Q: The target is a polymerase beta nucleotidyltransferase domain-containing protein from the Patescibacteria group.

Target sequence: MKSTDIIIEQLKKTKPQAIILFGSAARGEMGKDSDFDLLVIQETKKDYFDRVREVRAEIRANVPLDIIVLTPKEARELPKKNSFFAQILKEGKLLYGRI

Starting minibinder: MSVEEFEFRKRLQERFYRKMKRLLAGRIPLEQVFPRQEGESEEEHRRRLEVKREEVEEEIEEMADITDPDELVRIFREKGIGIKSIVAYVLMNE

Backbone model:
Amino acid sequence: MKSTDIIIEQLKKTKPQAIILFGSAARGEMGKDSDFDLLVIQETKKDYFDRVREVRAEIRANVPLDIIVLTPKEARELPKKNSFFAQILKEGKLLYGRI
Amino acid sequence: MSVEEFEFRKRLQERFYRKMKRLLAGRIPLEQVFPRQEGESEEEHRRRLEVKREEVEEEIEEMADITDPDELVRIFREKGIGIKSIVAYVLMNE
């Protein structure tokens, strides 16, 4: 079973709208020391760092992770203003749900 | 929430934003923050990155409250928050 499948099943508990793999893993360039980069889209009223910690707490695997959590509104609006977010959506691979 | 509490929280967010901006300038490759634009050549991108590096370094030097960026990154990693997540936070609050 792939570690991505395990992570997705754990994250479903937070009821995300979407889970997107980005970065070196999405480009097929993962090395031994690469972070596993995830964008999680979910409705929430929590402050940003609380969102990230809540999502990270559901993943029981001890792997190097980098998690970004955006609301659906933020995921629609930020790429229009900032190429960092646009690039994530351009290179990203949808693992679960809908953007 | 009182007006005084709201203003205090706003100042903490602005101060945190400035500290995180310095962290970005010192720790994260600028091409991750300013990726190559459509139609921009590699040489044009490299020049733009050099201008951005100088602008950010000047901003850091002008800040009155300088905090060790390595310590901030370490503290966030201990809390499960990676560097790209920190970059996202800074950029969403521009």

A: Every structure and binding outcome here is a computed prediction, not a measurement.

Q: With S85M+Y89W in the binder, would you expect stronger or weaker binding?

A: Weaker, by prediction, so the starting design remains the reference, the best so far. The binder's Ser85, in helix 4, hydrogen-bonds with the target's Tyr48, Asp66 and Ile67, while its Tyr89 rests against target Tyr48 and Phe49. The variant cannot be placed reliably on the target. Losing the serine hydroxyl or adding bulk at either position could be responsible.

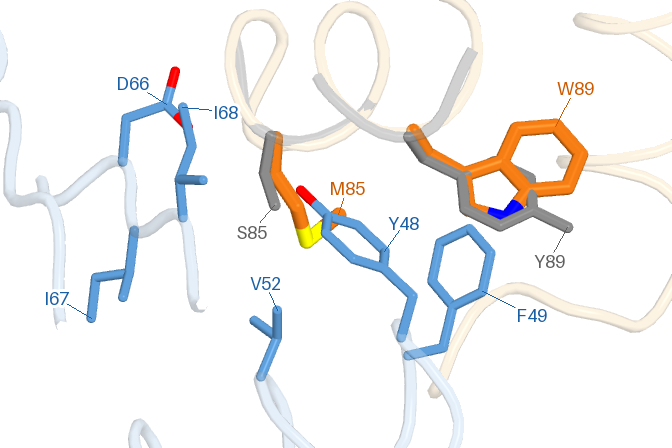
S85M+Y89W near target Tyr48, Phe49 and Asp66, with old side chains gray, new ones orange and target residues blue. Throughout, dashed lines are the polar contacts of just the one model drawn; some don't hold up in repeat predictions, and the text doesn't count them.

Q: Which word fits the predicted binding of P35N+S85I: stronger or weaker?

A: Weaker, by a wide margin. In the reference, the binder's loop residue Pro35 touches target Ser83. No dependable complex emerges for the variant, but branched isoleucine cannot make the side-chain hydrogen bonds of binder Ser85, and replacing proline may also loosen the loop.

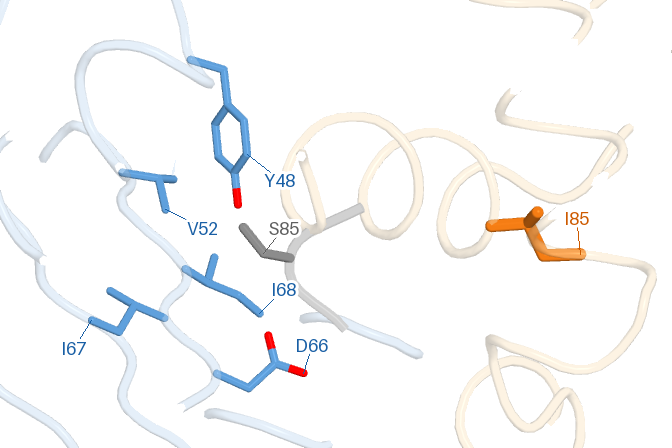
S85I laid onto the reference pose, near target Tyr48, Asp66 and Ile67.

Q: Should G82K+S85I bind the target worse than the reference?

A: Yes, it is predicted to bind worse. Binder Gly82, in the loop before helix 4, only grazes target Asp66, and where the lysine would sit is uncertain. All three variants so far replace Ser85, which suggests that its small polar side chain matters, though none changes it alone.

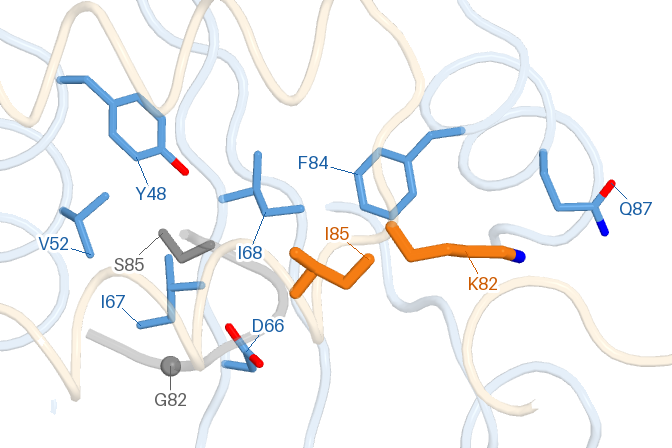
G82K+S85I laid onto the reference pose, with target Tyr48, Asp66 and Ile67.

Q: How is I60K+I83L expected to bind compared with the reference?

A: Much more tightly, and it becomes the new reference. Binder position 60, in helix 2, has no lasting target contact before or after. Leu83, in helix 4, keeps the backbone hydrogen bond that isoleucine makes to target Asp66.

The differences appear elsewhere. The binder's Phe34 now lies against target Asp47, its Arg48 forms a salt bridge with that aspartate, and its Gln37 hydrogen-bonds to the backbone of target Lys45, while its Pro35 leaves target Ser83. The binder may settle differently, but neither mutation can be credited separately.

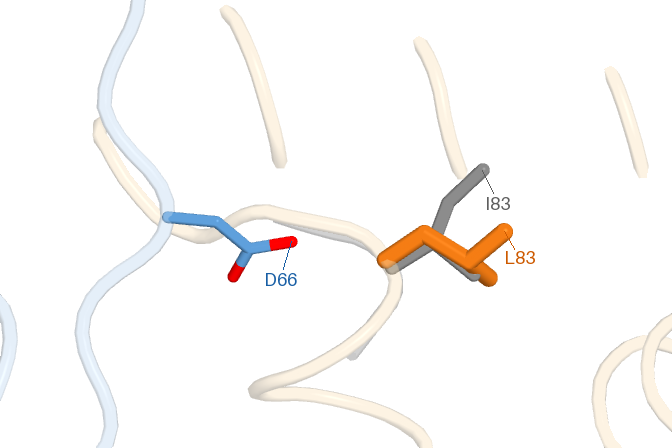
I83L beside target Asp66.

Q: With A64G+R77K, does the binder become less sticky toward the target?

A: Yes, less sticky in the model. Binder Arg77, in helix 3, forms a salt bridge with target Asp35, whereas Lys77 holds no steady contact here despite having the same charge. Binder position 64 is off the interface either way, though glycine could make its loop floppier.

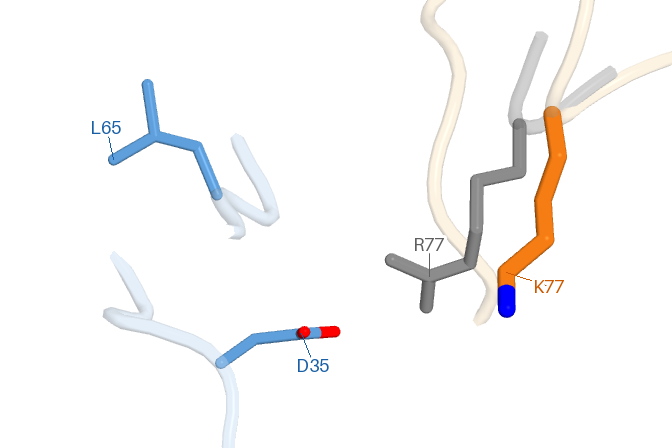
R77K with target Asp35 and Leu65.

Q: If L83N+A88V were made, would you call the result a stronger or weaker binder?

A: Far weaker, as computed. Binder Asn83 retains the backbone bond to target Asp66. In helix 4, Ala88 nestles against target Ile68 and Phe85, and valine also reaches target Tyr48 and Phe84. However, packing is lost between binder Lys52, Ile81 and Leu91 and target Asp47, Arg53 and Asn82, respectively. Valine may wedge the surfaces apart, or polar asparagine may unsettle the helix.

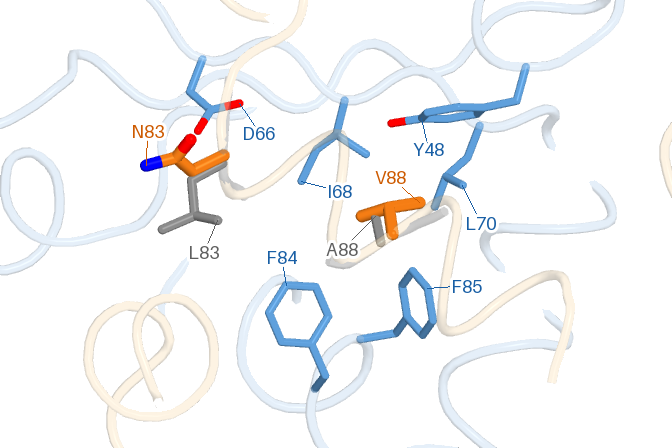
L83N+A88V with target Tyr48, Asp66, Ile68, Phe84 and Phe85.

Q: Pick the word for the modelled binding of R48A+G82N: stronger or weaker?

A: Much weaker. Alanine removes the charge with which binder Arg48, in helix 2, pairs with target Asp47. Asparagine at binder position 82 may also resist a turn that glycine makes easily. Both are inferences, since the variant has no trustworthy bound arrangement.

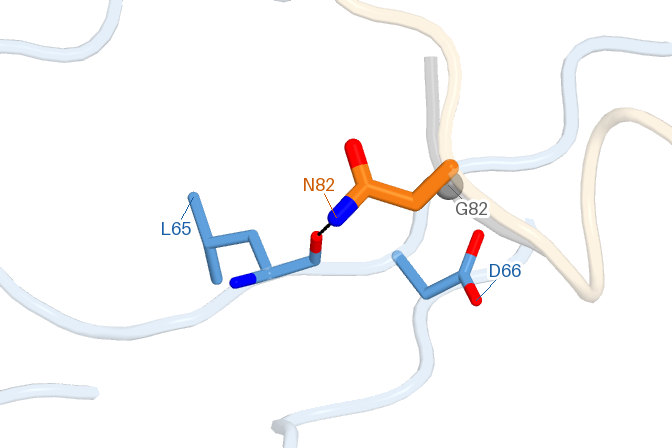
G82N near target Leu65 and Asp66.

Q: For deciding what to keep, should L83R+A88F bind worse than the reference?

A: Yes, far worse by prediction, with no clear docking position. The bond from binder Leu83 to target Asp66 uses the backbone, so arginine need not gain anything from that acid. Phenylalanine probably overfills the space that binder Ala88 occupies against target Ile68 and Phe85. That fits the valine result, although both variants also change position 83.

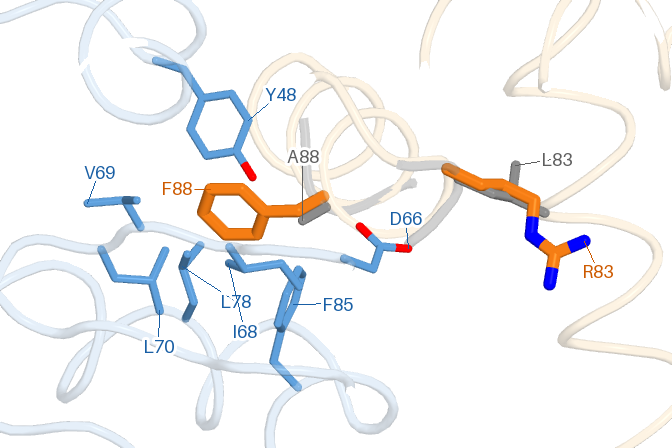
L83R+A88F with target Asp66, Ile68 and Phe85.

Q: Describe how K52G+K79V is predicted to bind compared with the reference.

A: More weakly. Binder Lys52, in helix 2, forms salt bridges with target Asp47 and Asp50, and glycine loses both. In helix 3, Lys79 only brushes target Arg53, whereas valine packs against it and adds a backbone hydrogen bond.

The binder's Gln32 and Pro35 gain contacts around target Phe84, but its Phe34, Gln37 and Arg48 let go of target Lys45 and Asp47. The gains apparently do not make up for releasing this acidic patch.

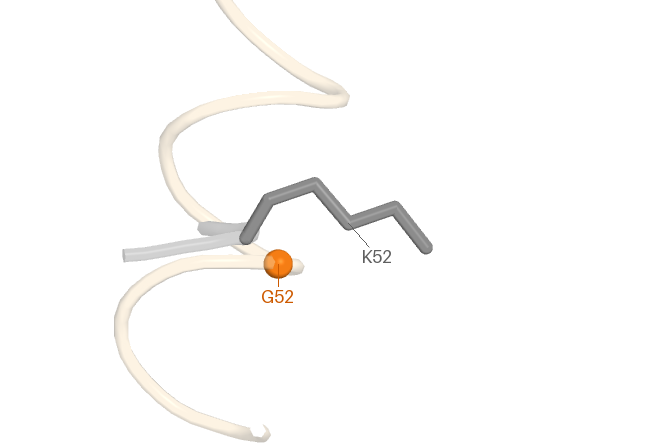
K52G with the old binder laid onto the new pose and no target residue close enough to draw.

Q: Does F16W+I81R make the binder less sticky?

A: Yes, it is expected to be far less sticky. Binder Phe16, in helix 1, and loop residue Ile81 both lean on target Phe49, and Ile81 also meets target Arg53. The variant's placement is unresolved, but arginine would bring a like charge near Arg53, and tryptophan might crowd Phe49.

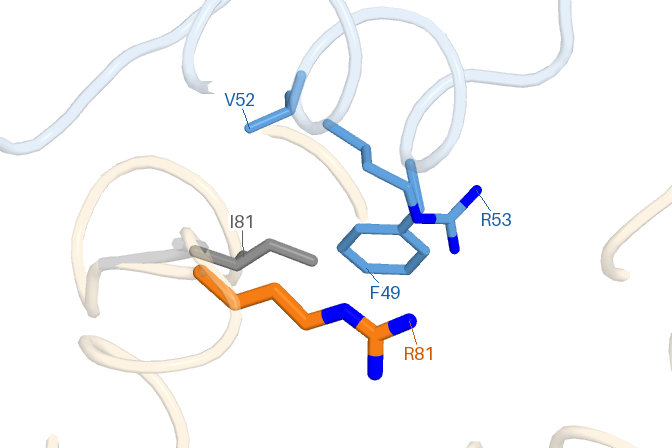
I81R with target Phe49, Val52 and Arg53.

Q: Would Q37W+G82N give a stronger or weaker binder?

A: A much weaker one in the prediction, which finds no convincing fit. Tryptophan removes the amide through which binder Gln37 bonds to the backbone of target Lys45. G82N has now appeared in two large losses, so it is also suspect, though each time its partner alters a contact residue.

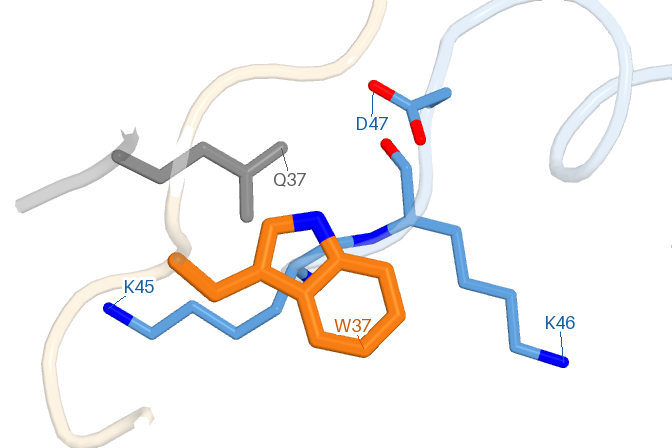
Q37W laid onto the reference pose, near target Lys45, Lys46 and Asp47.

Q: Stronger or weaker: which describes the computed binding of R9Y+R77K?

A: Far stronger, and this variant becomes the reference. Binder Arg9, in helix 1, has no stable target contact, but tyrosine packs against target Phe84, and the binder's neighboring Phe8 joins it. Lys77 this time keeps the salt bridge to target Asp35, while binder Lys84 loses its contact with target Phe22.

Covering a hydrophobic ring with aromatic side chains is a plausible explanation. R77K occurs in both a loss and a gain, so its own effect remains unclear.

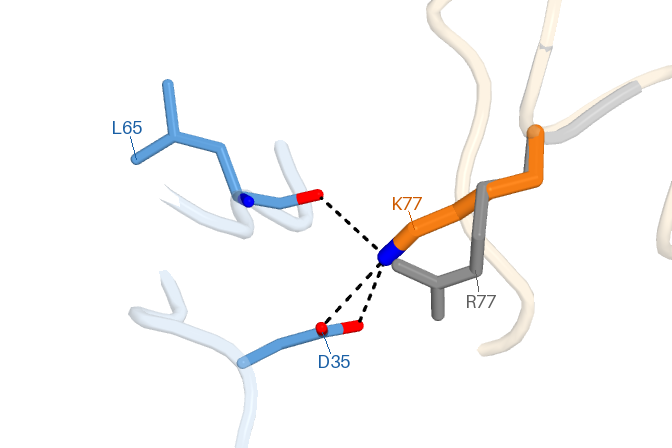
R77K beside target Asp35 and Leu65.

Q: Should F76D+L91Y bind worse than this reference?

A: Yes, it is modelled as far worse, without a reliable bound structure. Binder Phe76, in helix 3, sits against target Phe49, where a charged aspartate would be a poor partner. Binder Leu91, in helix 4, fits among target Asn82, Phe84 and Phe85, where tyrosine may be too large.

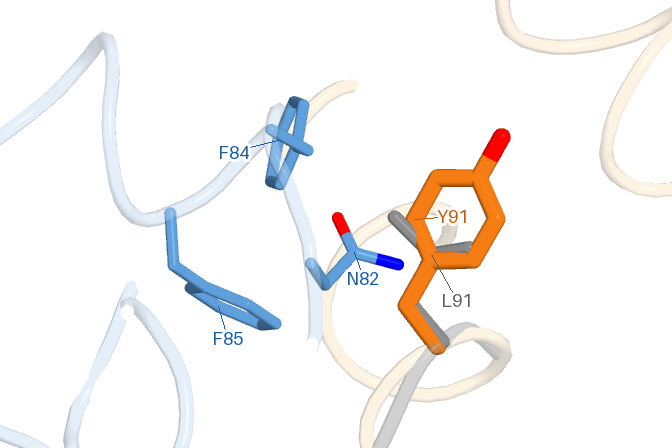
L91Y with target Asn82, Phe84 and Phe85.

Q: How does the expected binding of I81L+S85P compare with the reference?

A: It is far weaker, and the new contacts cannot be established. Leucine preserves the hydrophobic character of binder Ile81 beside target Phe49. Proline is the likelier problem, since it lacks both the hydroxyl and the backbone NH that binder Ser85 can offer around target Tyr48, Asp66 and Ile67.

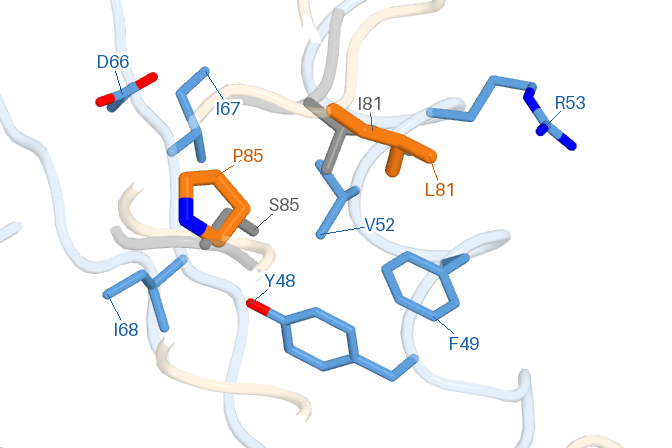
I81L+S85P with target Tyr48, Phe49, Arg53, Asp66 and Ile67.

Q: With E61R+M63L, is the binder less sticky toward the target?

A: No, it is predicted to be stickier, and it becomes the reference. Both positions lie in binder helix 2, and neither holds a target contact before or after. The contacts do not explain this gain.

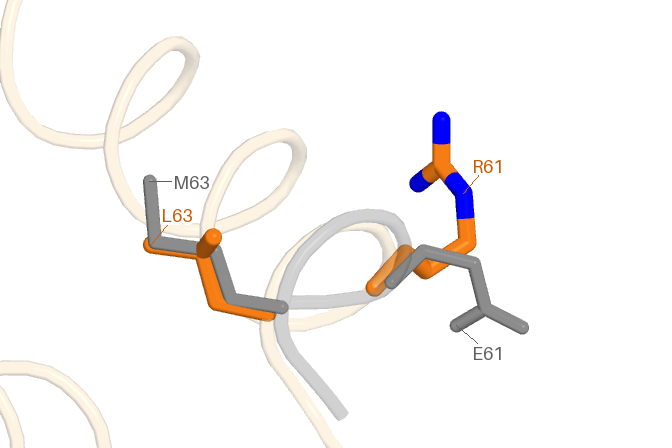
E61R+M63L, with no target residue close enough to draw.

Q: If F16I+Y89F were made, would the binder be stronger or weaker?

A: Far weaker, by prediction. Binder Ile16 loses the contact that phenylalanine makes with target Phe49, while Phe89 still packs against target Tyr48 and Phe49. Binder Lys77 also loses a hydrogen bond to the backbone of target Leu65. The shorter reach at position 16 is a likely cause, but the missing tyrosine hydroxyl could matter too.

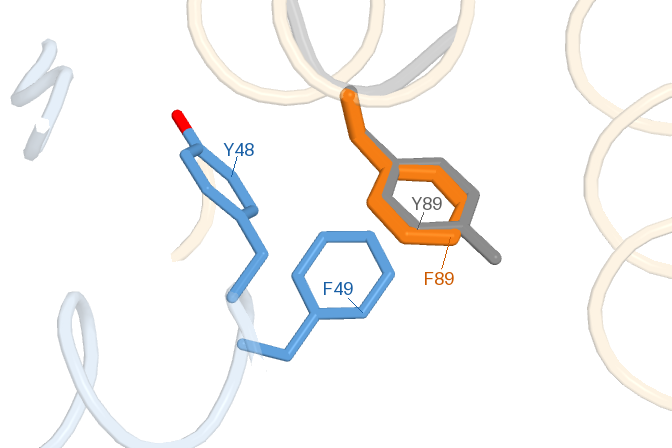
Y89F with target Tyr48 and Phe49.

Q: Which design is best overall?

A: The one carrying R9Y+I60K+E61R+M63L+R77K+I83L, which has a confidently modelled interface and is predicted to bind far better than the start.

Final sequence: MSVEEFEFYKRLQERFYRKMKRLLAGRIPLEQVFPRQEGESEEEHRRRLEVKREEVEEEKRELADITDPDELVRIFKEKGIGLKSIVAYVLMNE

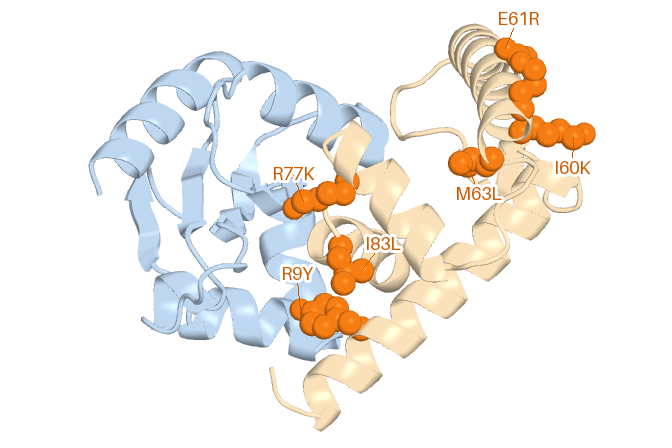
The whole final complex, with the target pale blue, the binder pale orange and side chains that differ from the start as orange spheres.

Q: What does this target want from a binder?

A: The predictions favor a closely fitted helix 4. There, binder residues 83 to 85 make backbone hydrogen bonds to target Asp66, and Lys84 pairs with target Asp37. Serine suits position 85 and a small alanine suits 88, while the binder's Val87, Tyr89, Leu91 and Met92 cover a hydrophobic surface that includes target Tyr48, Phe49, Phe84 and Phe85.

Around that helix, they favor binder Phe16, Phe76 and Ile81 against target Phe49, and aromatic residues at binder positions 8 and 9 against target Phe84. Positive side chains at binder positions 48, 52 and 77 match target Asp47, Asp50 and Asp35, and binder Gln37 holds the backbone of target Lys45.

Variants fare worse when they replace the binder's Ser85 or Gly82, enlarge its Ala88, put charge beside target Phe49 or remove the partners of target Asp47. Because the mutations come in pairs, each of these preferences is an inference.